# A minibinder at the edge of a Roadblock domain

A phenylalanine on one of the target's helices is the landmark of this site, a large aromatic side chain lying beside a β-strand whose backbone is available for pairing. The target was a Roadblock/LAMTOR2 domain-containing protein from an Acidobacteriota bacterium, and the sequence used may be just one domain of it.

Target sequence: MSFRDVLEGIRERVEGTLAVSLLGLDGITVDSINPGRVPLDVMGAEFSGFLKSIRLSNTELNTGEVQQFSLVTERYIAFVSAVTTEYYVLLVTTSNGNYGRARFELARAKQVLRDELS

Starting binder, 64 residues: SEVIVVEEEVEVPDDIDDIDWYELAEKLGLKPPFIVFDVRRDKDGILIVTVLASDGKIYIYRIR

Predicted starting complex, target first:
């Protein structure tokens, strides 16, 4: 199963998907599907910084390792899910995005992507 | 850096996957944008929601 097949599966199963991308922690895209034409390069750079910042805050709070987080904006919800120490998935949905469906599909995709990246 | 614990008593779905984040945020007085990085129930059934708000502060909401 290719990276593209996994990303396409997420897009198909999560209603309202604007984009889904597999990125390195440096913010550089491995593969993406972007029918909503969101600025994935900019978002990738920003979310790499957020992930690092959250990991620092998480250490101070003793809440454990952060595996995923969500940015809720007035217009869309961005879901970030770590796959390995070096790669993560960014899923952007409309504000109608189903939180539970997105979380479920990202968790399922994580297993497959870990196997493909090893 | 600054961490603020907030006690709230508002209605939330039993299943955390059913939360409408815009409705919940309105009830909490939390305005987008914000980052959600932990959602769980503790042993007493209290919903714990940890967010980074636009003011740069971390809020831990304890919702009964």
């Amino acid at each position: 199963m290719s990276f593209r097949d996994v990303l396409e599966g997420i897009r198909e199963r999560v209603e309202g998907t604007l984009a889904v991308s597999l990125l390195g922690l440096d913010g550089i895209t491995v593969d993406s599907i972007n029918p909503g034409r969101v600025p994935l390069d900019v978002m990738g750079a920003e979310f790499s910084g957020f992930l690092k910042s959250i990991r620092l805050s998480n250490t101070e709070l003793n809440t454990g390792e952060v595996q995923q987080f969500s940015l809720v904006t007035e217009r869309y919800i961005a879901f970030v899910s770590a796959v390995t120490t070096e790669y993560y998935v960014l899923l952007v949905t409309t504000s109608n995005g189903n939180y539970g469906r997105a979380r479920f599909e990202l968790a399922r995709a994580k297993q497959v992507l870990r196997d493909e990246l090893s | 850096s600054e961490v603020i614990v907030v006690e709230e008593e508002v209605e939330v779905p039993d299943d955390i996957d059913d939360i409408d984040w815009y409705e919940l945020a309105e009830k909490l007085g939390l305005k987008p944008p914000f980052i959600v990085f932990d959602v769980r129930r503790d042993k007493d059934g209290i919903l714990i929601v940890t967010v980074l708000a636009s003011d740069g502060k971390i809020y831990i909401y304890r919702i009964r």

All structures and changes in binding described here came from computation, and none was measured.

In the starting model, the binder's second strand paired with the target through backbone hydrogen bonds, Phe34 to the target's Val72 and Val36 to its Ser70. Ile35 and Phe37 of that strand rested on a hydrophobic patch that included the landmark, Phe50. The binder's Pro32 and Pro33 met the target loop at Thr73, as did Tyr22 from the binder's first helix, while Asp17 and Trp21 reached the target helix carrying Tyr99. Each variant carried one mutation in the parent sequence, meaning the best binder up to that point, and was compared with that parent.

## An outer loop and the Tyr99 helix

Lys43Glu was predicted to strengthen binding. This binder loop position made no steady contact with the target as either lysine or glutamate, so the contacts did not explain the gain. Reversing the charge may have altered longer-range electrostatics or the loop's own behaviour. Glu43 became part of the parent sequence.

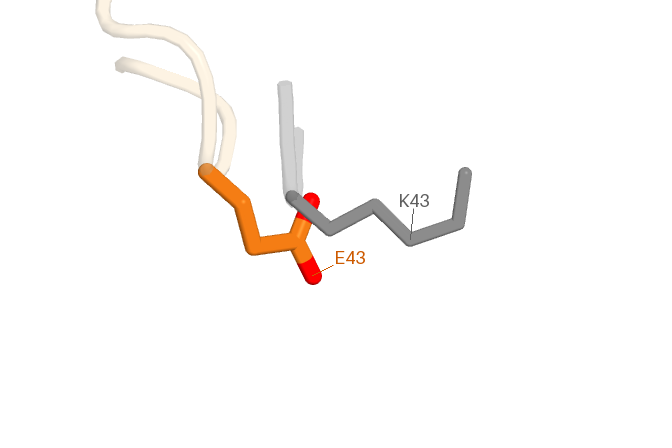
Lys43Glu, with the old side chain in gray and the new one in orange; target residues, blue in these close-ups, are too distant to appear here. Each close-up shows one of several predicted models, with close polar atoms joined by dashes; some don't hold up in repeat predictions, and the text doesn't count them.

With Trp21Pro, predicted affinity fell sharply. Both residues touched the target's Tyr99 from the binder's first helix, but elsewhere the binder's Asp17 lost its salt bridge to Arg103, and its Pro33 lost contact with Thr73. Proline is much smaller than tryptophan and restricts the backbone, so it may have shifted how this parent sat on the target. Trp21 stayed.

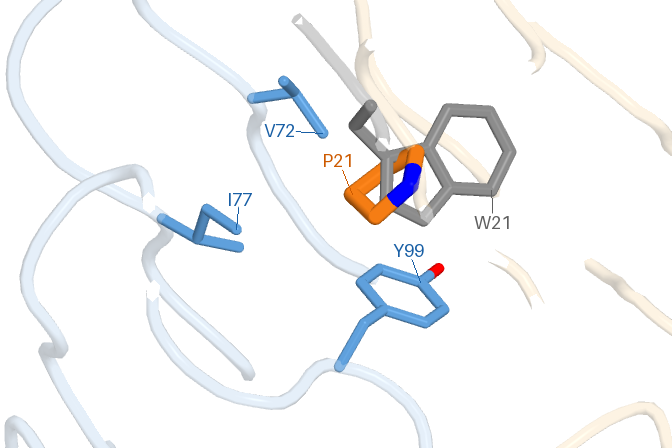
Trp21Pro beside the target's Val72, Ile77 and Tyr99.

Asp17Lys was predicted to weaken binding greatly. From a binder loop, the aspartate had formed a salt bridge with the target's Arg103 and had lain against Gly100, with a hydrogen bond between their backbones. Lysine kept only the packing against Gly100. Placing a positive charge near the arginine probably turned an attraction into a repulsion, and the mutation was dropped.

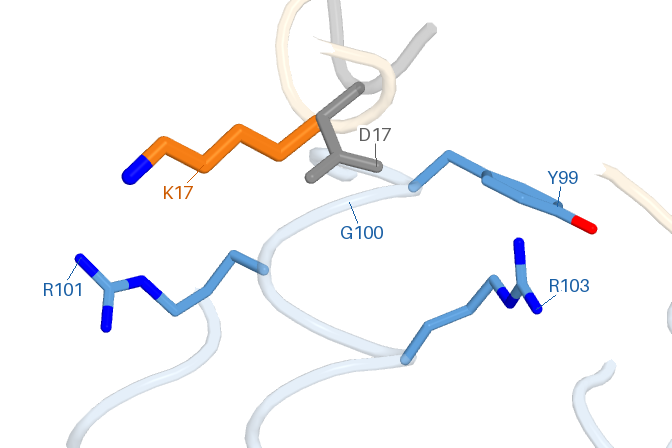
Asp17Lys with the target's Tyr99, Gly100, Arg101 and Arg103.

## The paired strand

Ile35Val left predicted affinity about where it was. Isoleucine reached from the binder's strand to the target's Phe50, Phe69 and Leu71, whereas valine, one carbon shorter, reached only the two phenylalanines. Both side chains are hydrophobic and β-branched, a shape that suits strands, which may be why losing Leu71 mattered little. The parent kept isoleucine.

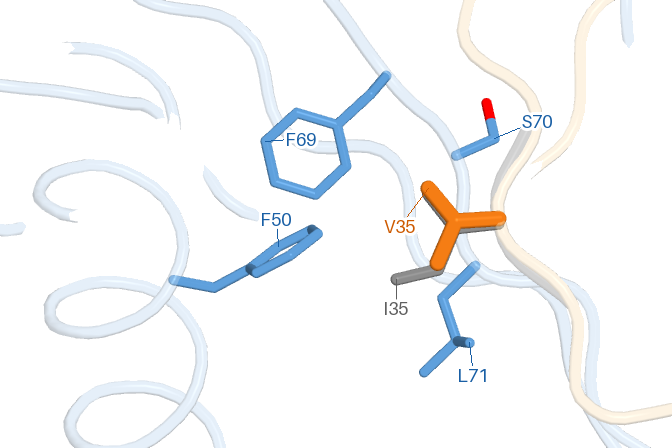
Ile35Val near the target's Phe50, Phe69, Ser70 and Leu71.

One position earlier, Phe34Tyr was predicted to be harmful. Tyrosine preserved both the backbone hydrogen bond and the packing with the target's Val72. The losses lay elsewhere: the binder's Tyr22 gave up its contact with Val72 and its hydrogen bond to the Thr73 backbone, and Asp17 lost its backbone bond to the target's Gly100. Making room for the added hydroxyl may have displaced these neighbours. The variant was set aside.

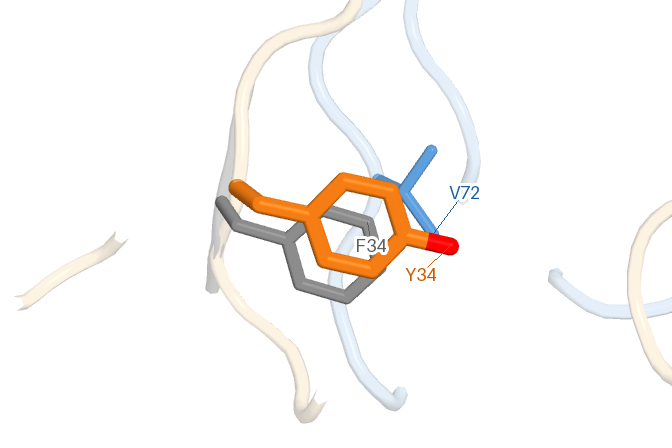
Phe34Tyr and the target's Val72.

Phe34Glu brought a steep fall in predicted affinity. The variant could not be placed on the target with confidence, so there were no new contacts to inspect. A charged carboxylate is a poor partner for the target's Val72, and burying one beside the paired strands would probably cost much of its hydration. Phenylalanine remained.

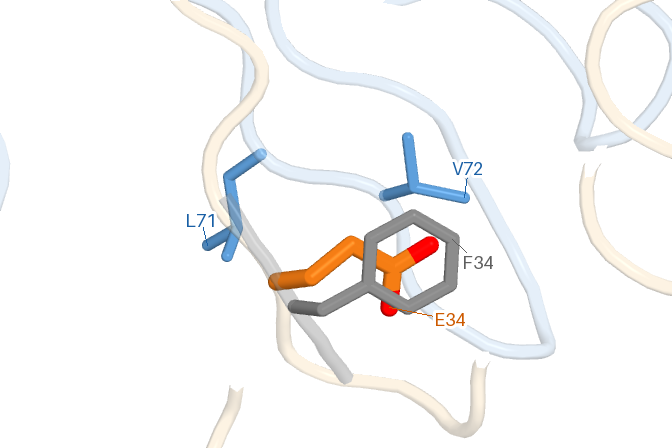
Phe34Glu next to the target's Leu71 and Val72.

## The loop facing Thr73 and its neighbours

Pro32Ala was predicted to weaken binding. In the loop leading into the binder's paired strand, proline had touched the target's Thr73 and Glu74, while alanine touched only Thr73. A smaller contact surface and a more flexible backbone could both have contributed, and alanine was not adopted.

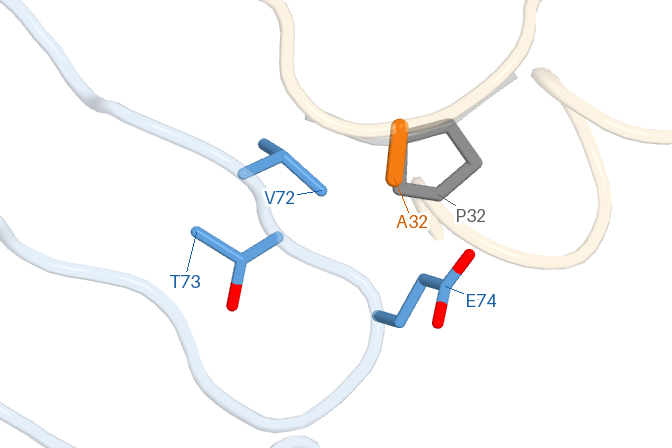
Pro32Ala facing the target's Val72, Thr73 and Glu74.

Back on the strand, Phe34Val was predicted to be very harmful. No reliable bound arrangement emerged to replace phenylalanine's contacts with the target's Val72. Valine is nonpolar and favors strands, so those properties alone were evidently insufficient. Taken with the tyrosine and glutamate variants, this suggested a position that needed a large ring without a polar tip, and the parent retained Phe34.

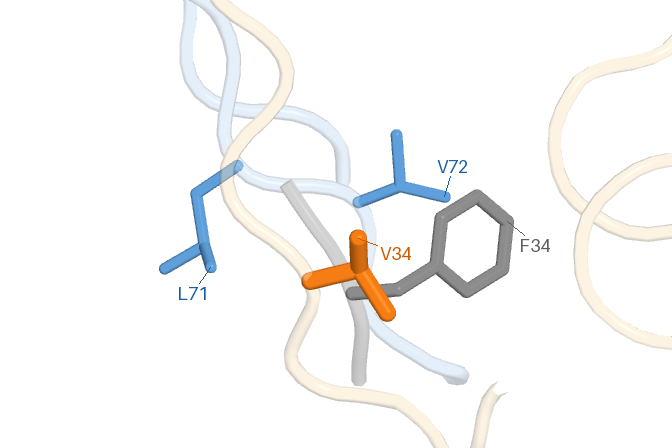
Phe34Val alongside the target's Leu71 and Val72.

Predicted affinity dropped a long way with Pro32Asn. The model no longer settled on a dependable complex, leaving the fate of the contacts with the target's Thr73 and Glu74 unknown. A short polar amide offers neither proline's rigidity nor its nonpolar surface, a plausible reason for the loss. It was not carried forward.

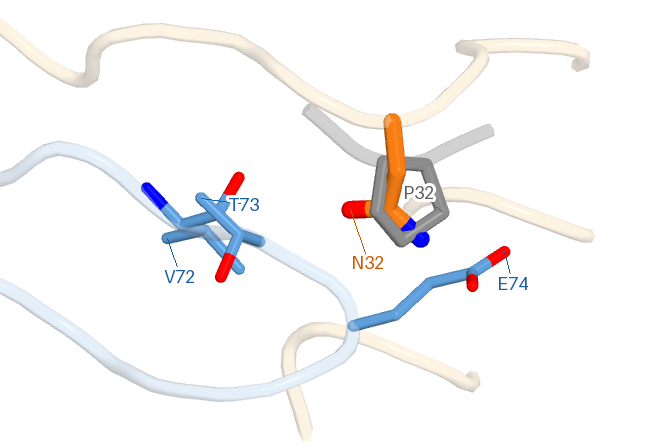
Pro32Asn with the target's Val72, Thr73 and Glu74.

Ile16Val, in the binder loop that held Asp17, was predicted to be harmless but no improvement. Isoleucine had only grazed the target's Tyr99 and Arg103, and valine still brushed Arg103. Such a marginal side chain probably had little to lose from a small trim. The parent sequence was unchanged.

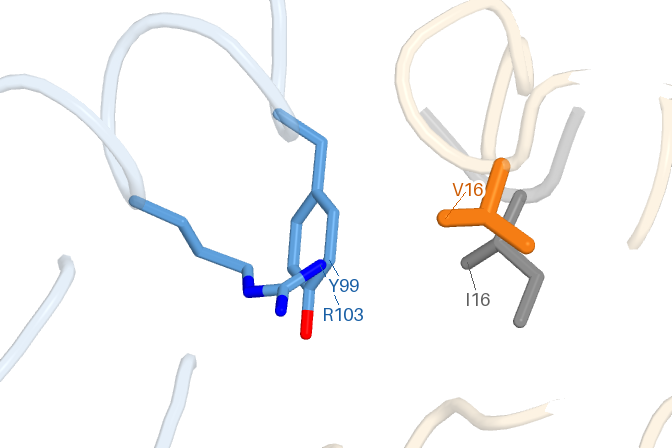
Ile16Val near the target's Tyr99 and Arg103.

Pro33Leu was predicted to weaken binding severely. Proline had rested on the target's Thr73, immediately before the binder's paired strand, and with leucine the binding position became uncertain. Since leucine has ample nonpolar surface, the loss pointed to shape: proline's ring may have set the backbone on its path into the strand. Pro33 was kept.

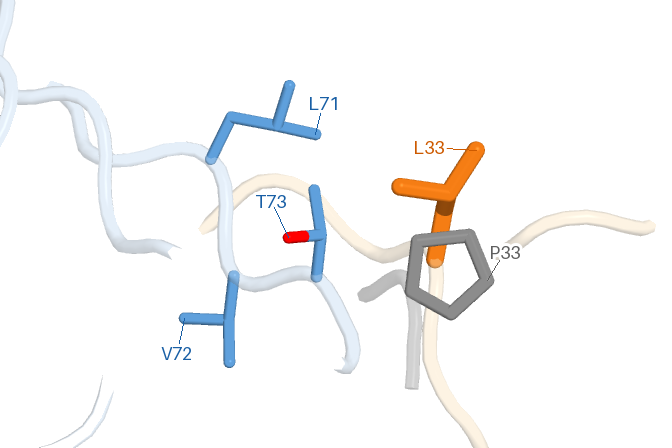
Pro33Leu beside the target's Leu71, Val72 and Thr73.

For Pro32His, predicted affinity fell. Histidine kept proline's contacts with the target's Thr73 and Glu74 and added Val72, and the binder's Val39 gained a contact with Tyr99. However, the binder's Asp17 lost its salt bridge to Arg103, and its Tyr22 lost both the Val72 contact and the hydrogen bond to the Thr73 backbone. Those losses apparently outweighed the gains, and the variant was discarded.

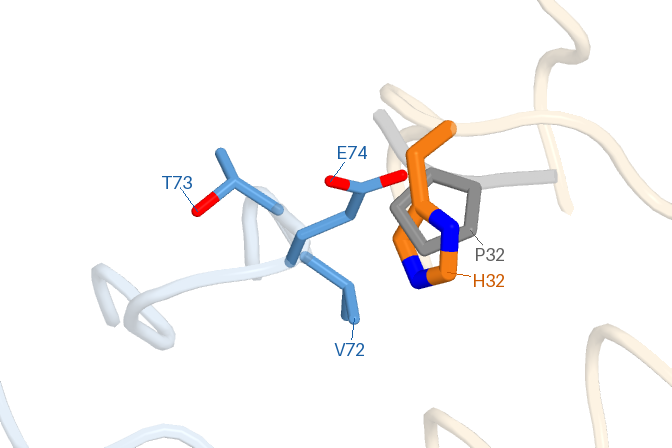
Pro32His against the target's Val72, Thr73 and Glu74.

Pro32Tyr raised predicted affinity. Like histidine, tyrosine extended the contact from the target's Thr73 and Glu74 to Val72, but it did so with no accompanying losses elsewhere. Its six-membered ring seemed to cover this stretch of the target without disturbing the binder's Tyr22. The parent sequence now carried Tyr32 as well as Glu43.

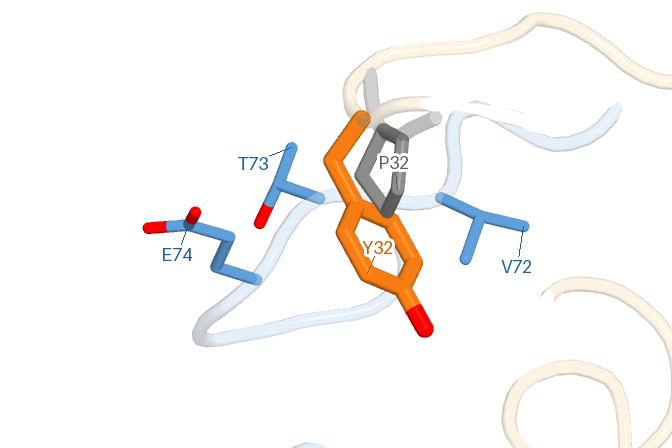
Pro32Tyr against the target's Val72, Thr73 and Glu74.

## Strand, loop and helix around Val72

Ile35Gln was predicted to be harmful. Glutamine still met the target's Phe50 and Leu71 but lost Phe69. Valine had also given up one contact here at no apparent cost, so the difference probably lay in which contact was lost, or in bringing a polar amide into a hydrophobic patch. Isoleucine stayed in place.

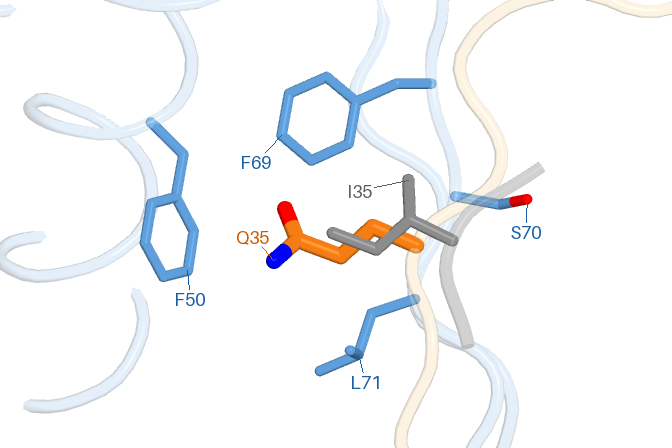
Ile35Gln among the target's Phe50, Phe69, Ser70 and Leu71.

Pro33Ile lowered predicted affinity drastically. As with leucine, no trustworthy placement on the target was found, so nothing could be said about what replaced the Thr73 contact. Two hydrophobic substitutes had now fared badly in two different parents, supporting the inference that proline's backbone geometry mattered. The mutation was rejected.

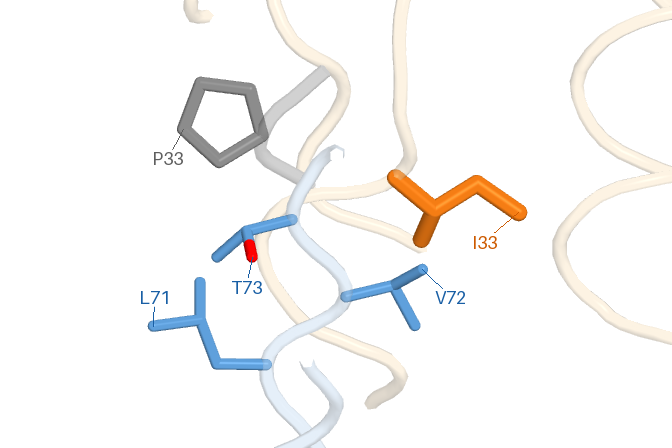
Pro33Ile, overlaid on the parent's bound position, with the target's Leu71, Val72 and Thr73.

Trp21Pro, made this time in the parent containing Tyr32, was predicted to strengthen binding greatly. Tryptophan had touched only the target's Tyr99, whereas proline now touched both Tyr99 and Val72, although the binder's Asp17 lost its packing against Gly100. The same mutation had been strongly unfavorable earlier, and the two parents differed only at position 32. Perhaps Tyr32 steadied the binder so that the compact proline could bring the helix closer to Val72. Pro21 was carried forward, a reminder that a mutation's effect can depend on the sequence around it.

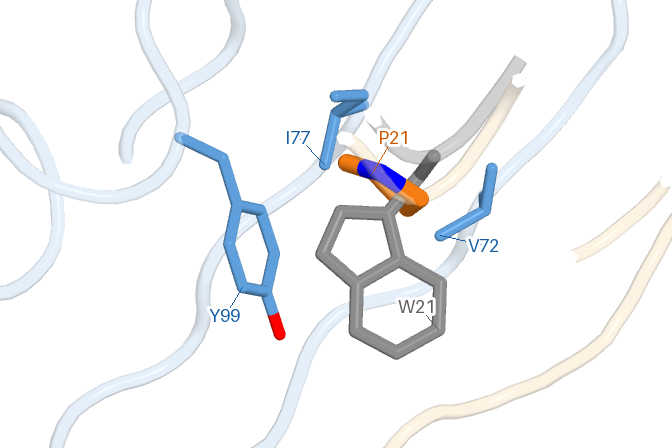
Trp21Pro in the Tyr32 parent, with the target's Val72, Ile77 and Tyr99.

Tyr32Trp was predicted to weaken binding. Tryptophan kept the contacts with the target's Thr73 and Glu74 but no longer reached Val72, and the binder's Tyr22 lost its contact with Glu74. The bulkier double ring probably could not lie as tyrosine did, so Tyr32 remained.

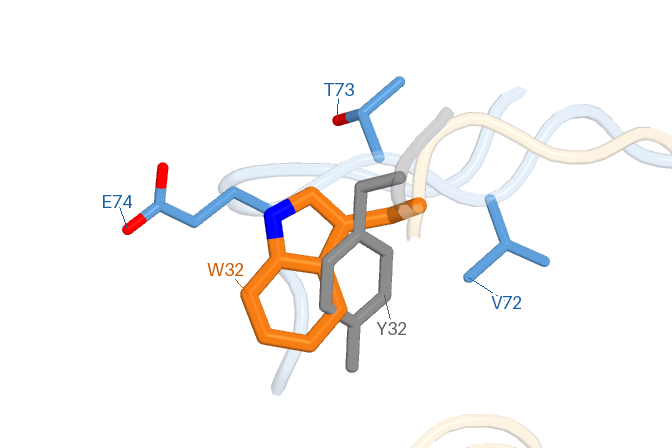
Tyr32Trp facing the target's Val72, Thr73 and Glu74.

## The whole interface

The best design combined Trp21Pro, Pro32Tyr and Lys43Glu. It was predicted to bind far more strongly than the starting binder, and its interface was modelled with confidence.

Final binder sequence: SEVIVVEEEVEVPDDIDDIDPYELAEKLGLKYPFIVFDVRRDEDGILIVTVLASDGKIYIYRIR

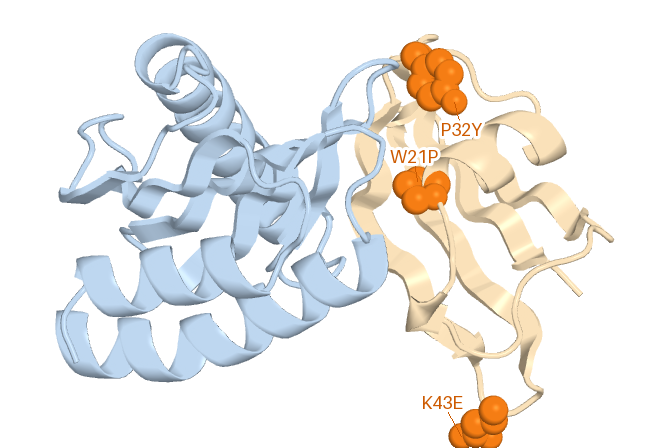
The final complex, with the target in pale blue, the binder in pale orange and the side chains that differ from the start as orange spheres.

The predictions favored a binder that paired a strand with the target's Ser70 and Val72, through binder positions 36 and 34, and surrounded Val72 with rings. In the final model the binder's Pro21, Tyr22, Tyr32 and Phe34 all touched that valine. Tyr22, which was never varied, also packed against the target's Thr73, Glu74, Ile77 and Ser95 and hydrogen-bonded to the backbone of Thr73 and Tyr76. Phenylalanine was preferred at position 34, proline at 33 and tyrosine at 32, while proline at 21 was favored only with Tyr32 present.

At the target's Phe50 patch, the predictions favored hydrophobic side chains, with isoleucine or valine at binder position 35. The binder's Phe37 and Leu52, both untested, added further cover, and its Val39 made a backbone hydrogen bond to the target's Arg103. Aspartate was preferred to lysine at binder position 17, although its salt bridge was not among the final contacts, and glutamate was preferred at 43 for reasons the contacts did not reveal.

The changes to avoid, on these predictions, were a positive charge facing the target's Arg103, polar groups at binder positions 34 and 35, a small side chain at 34, bulky aliphatic replacements for Pro33, and residues at 32 that either missed the target's Val72 or disturbed the binder's Tyr22.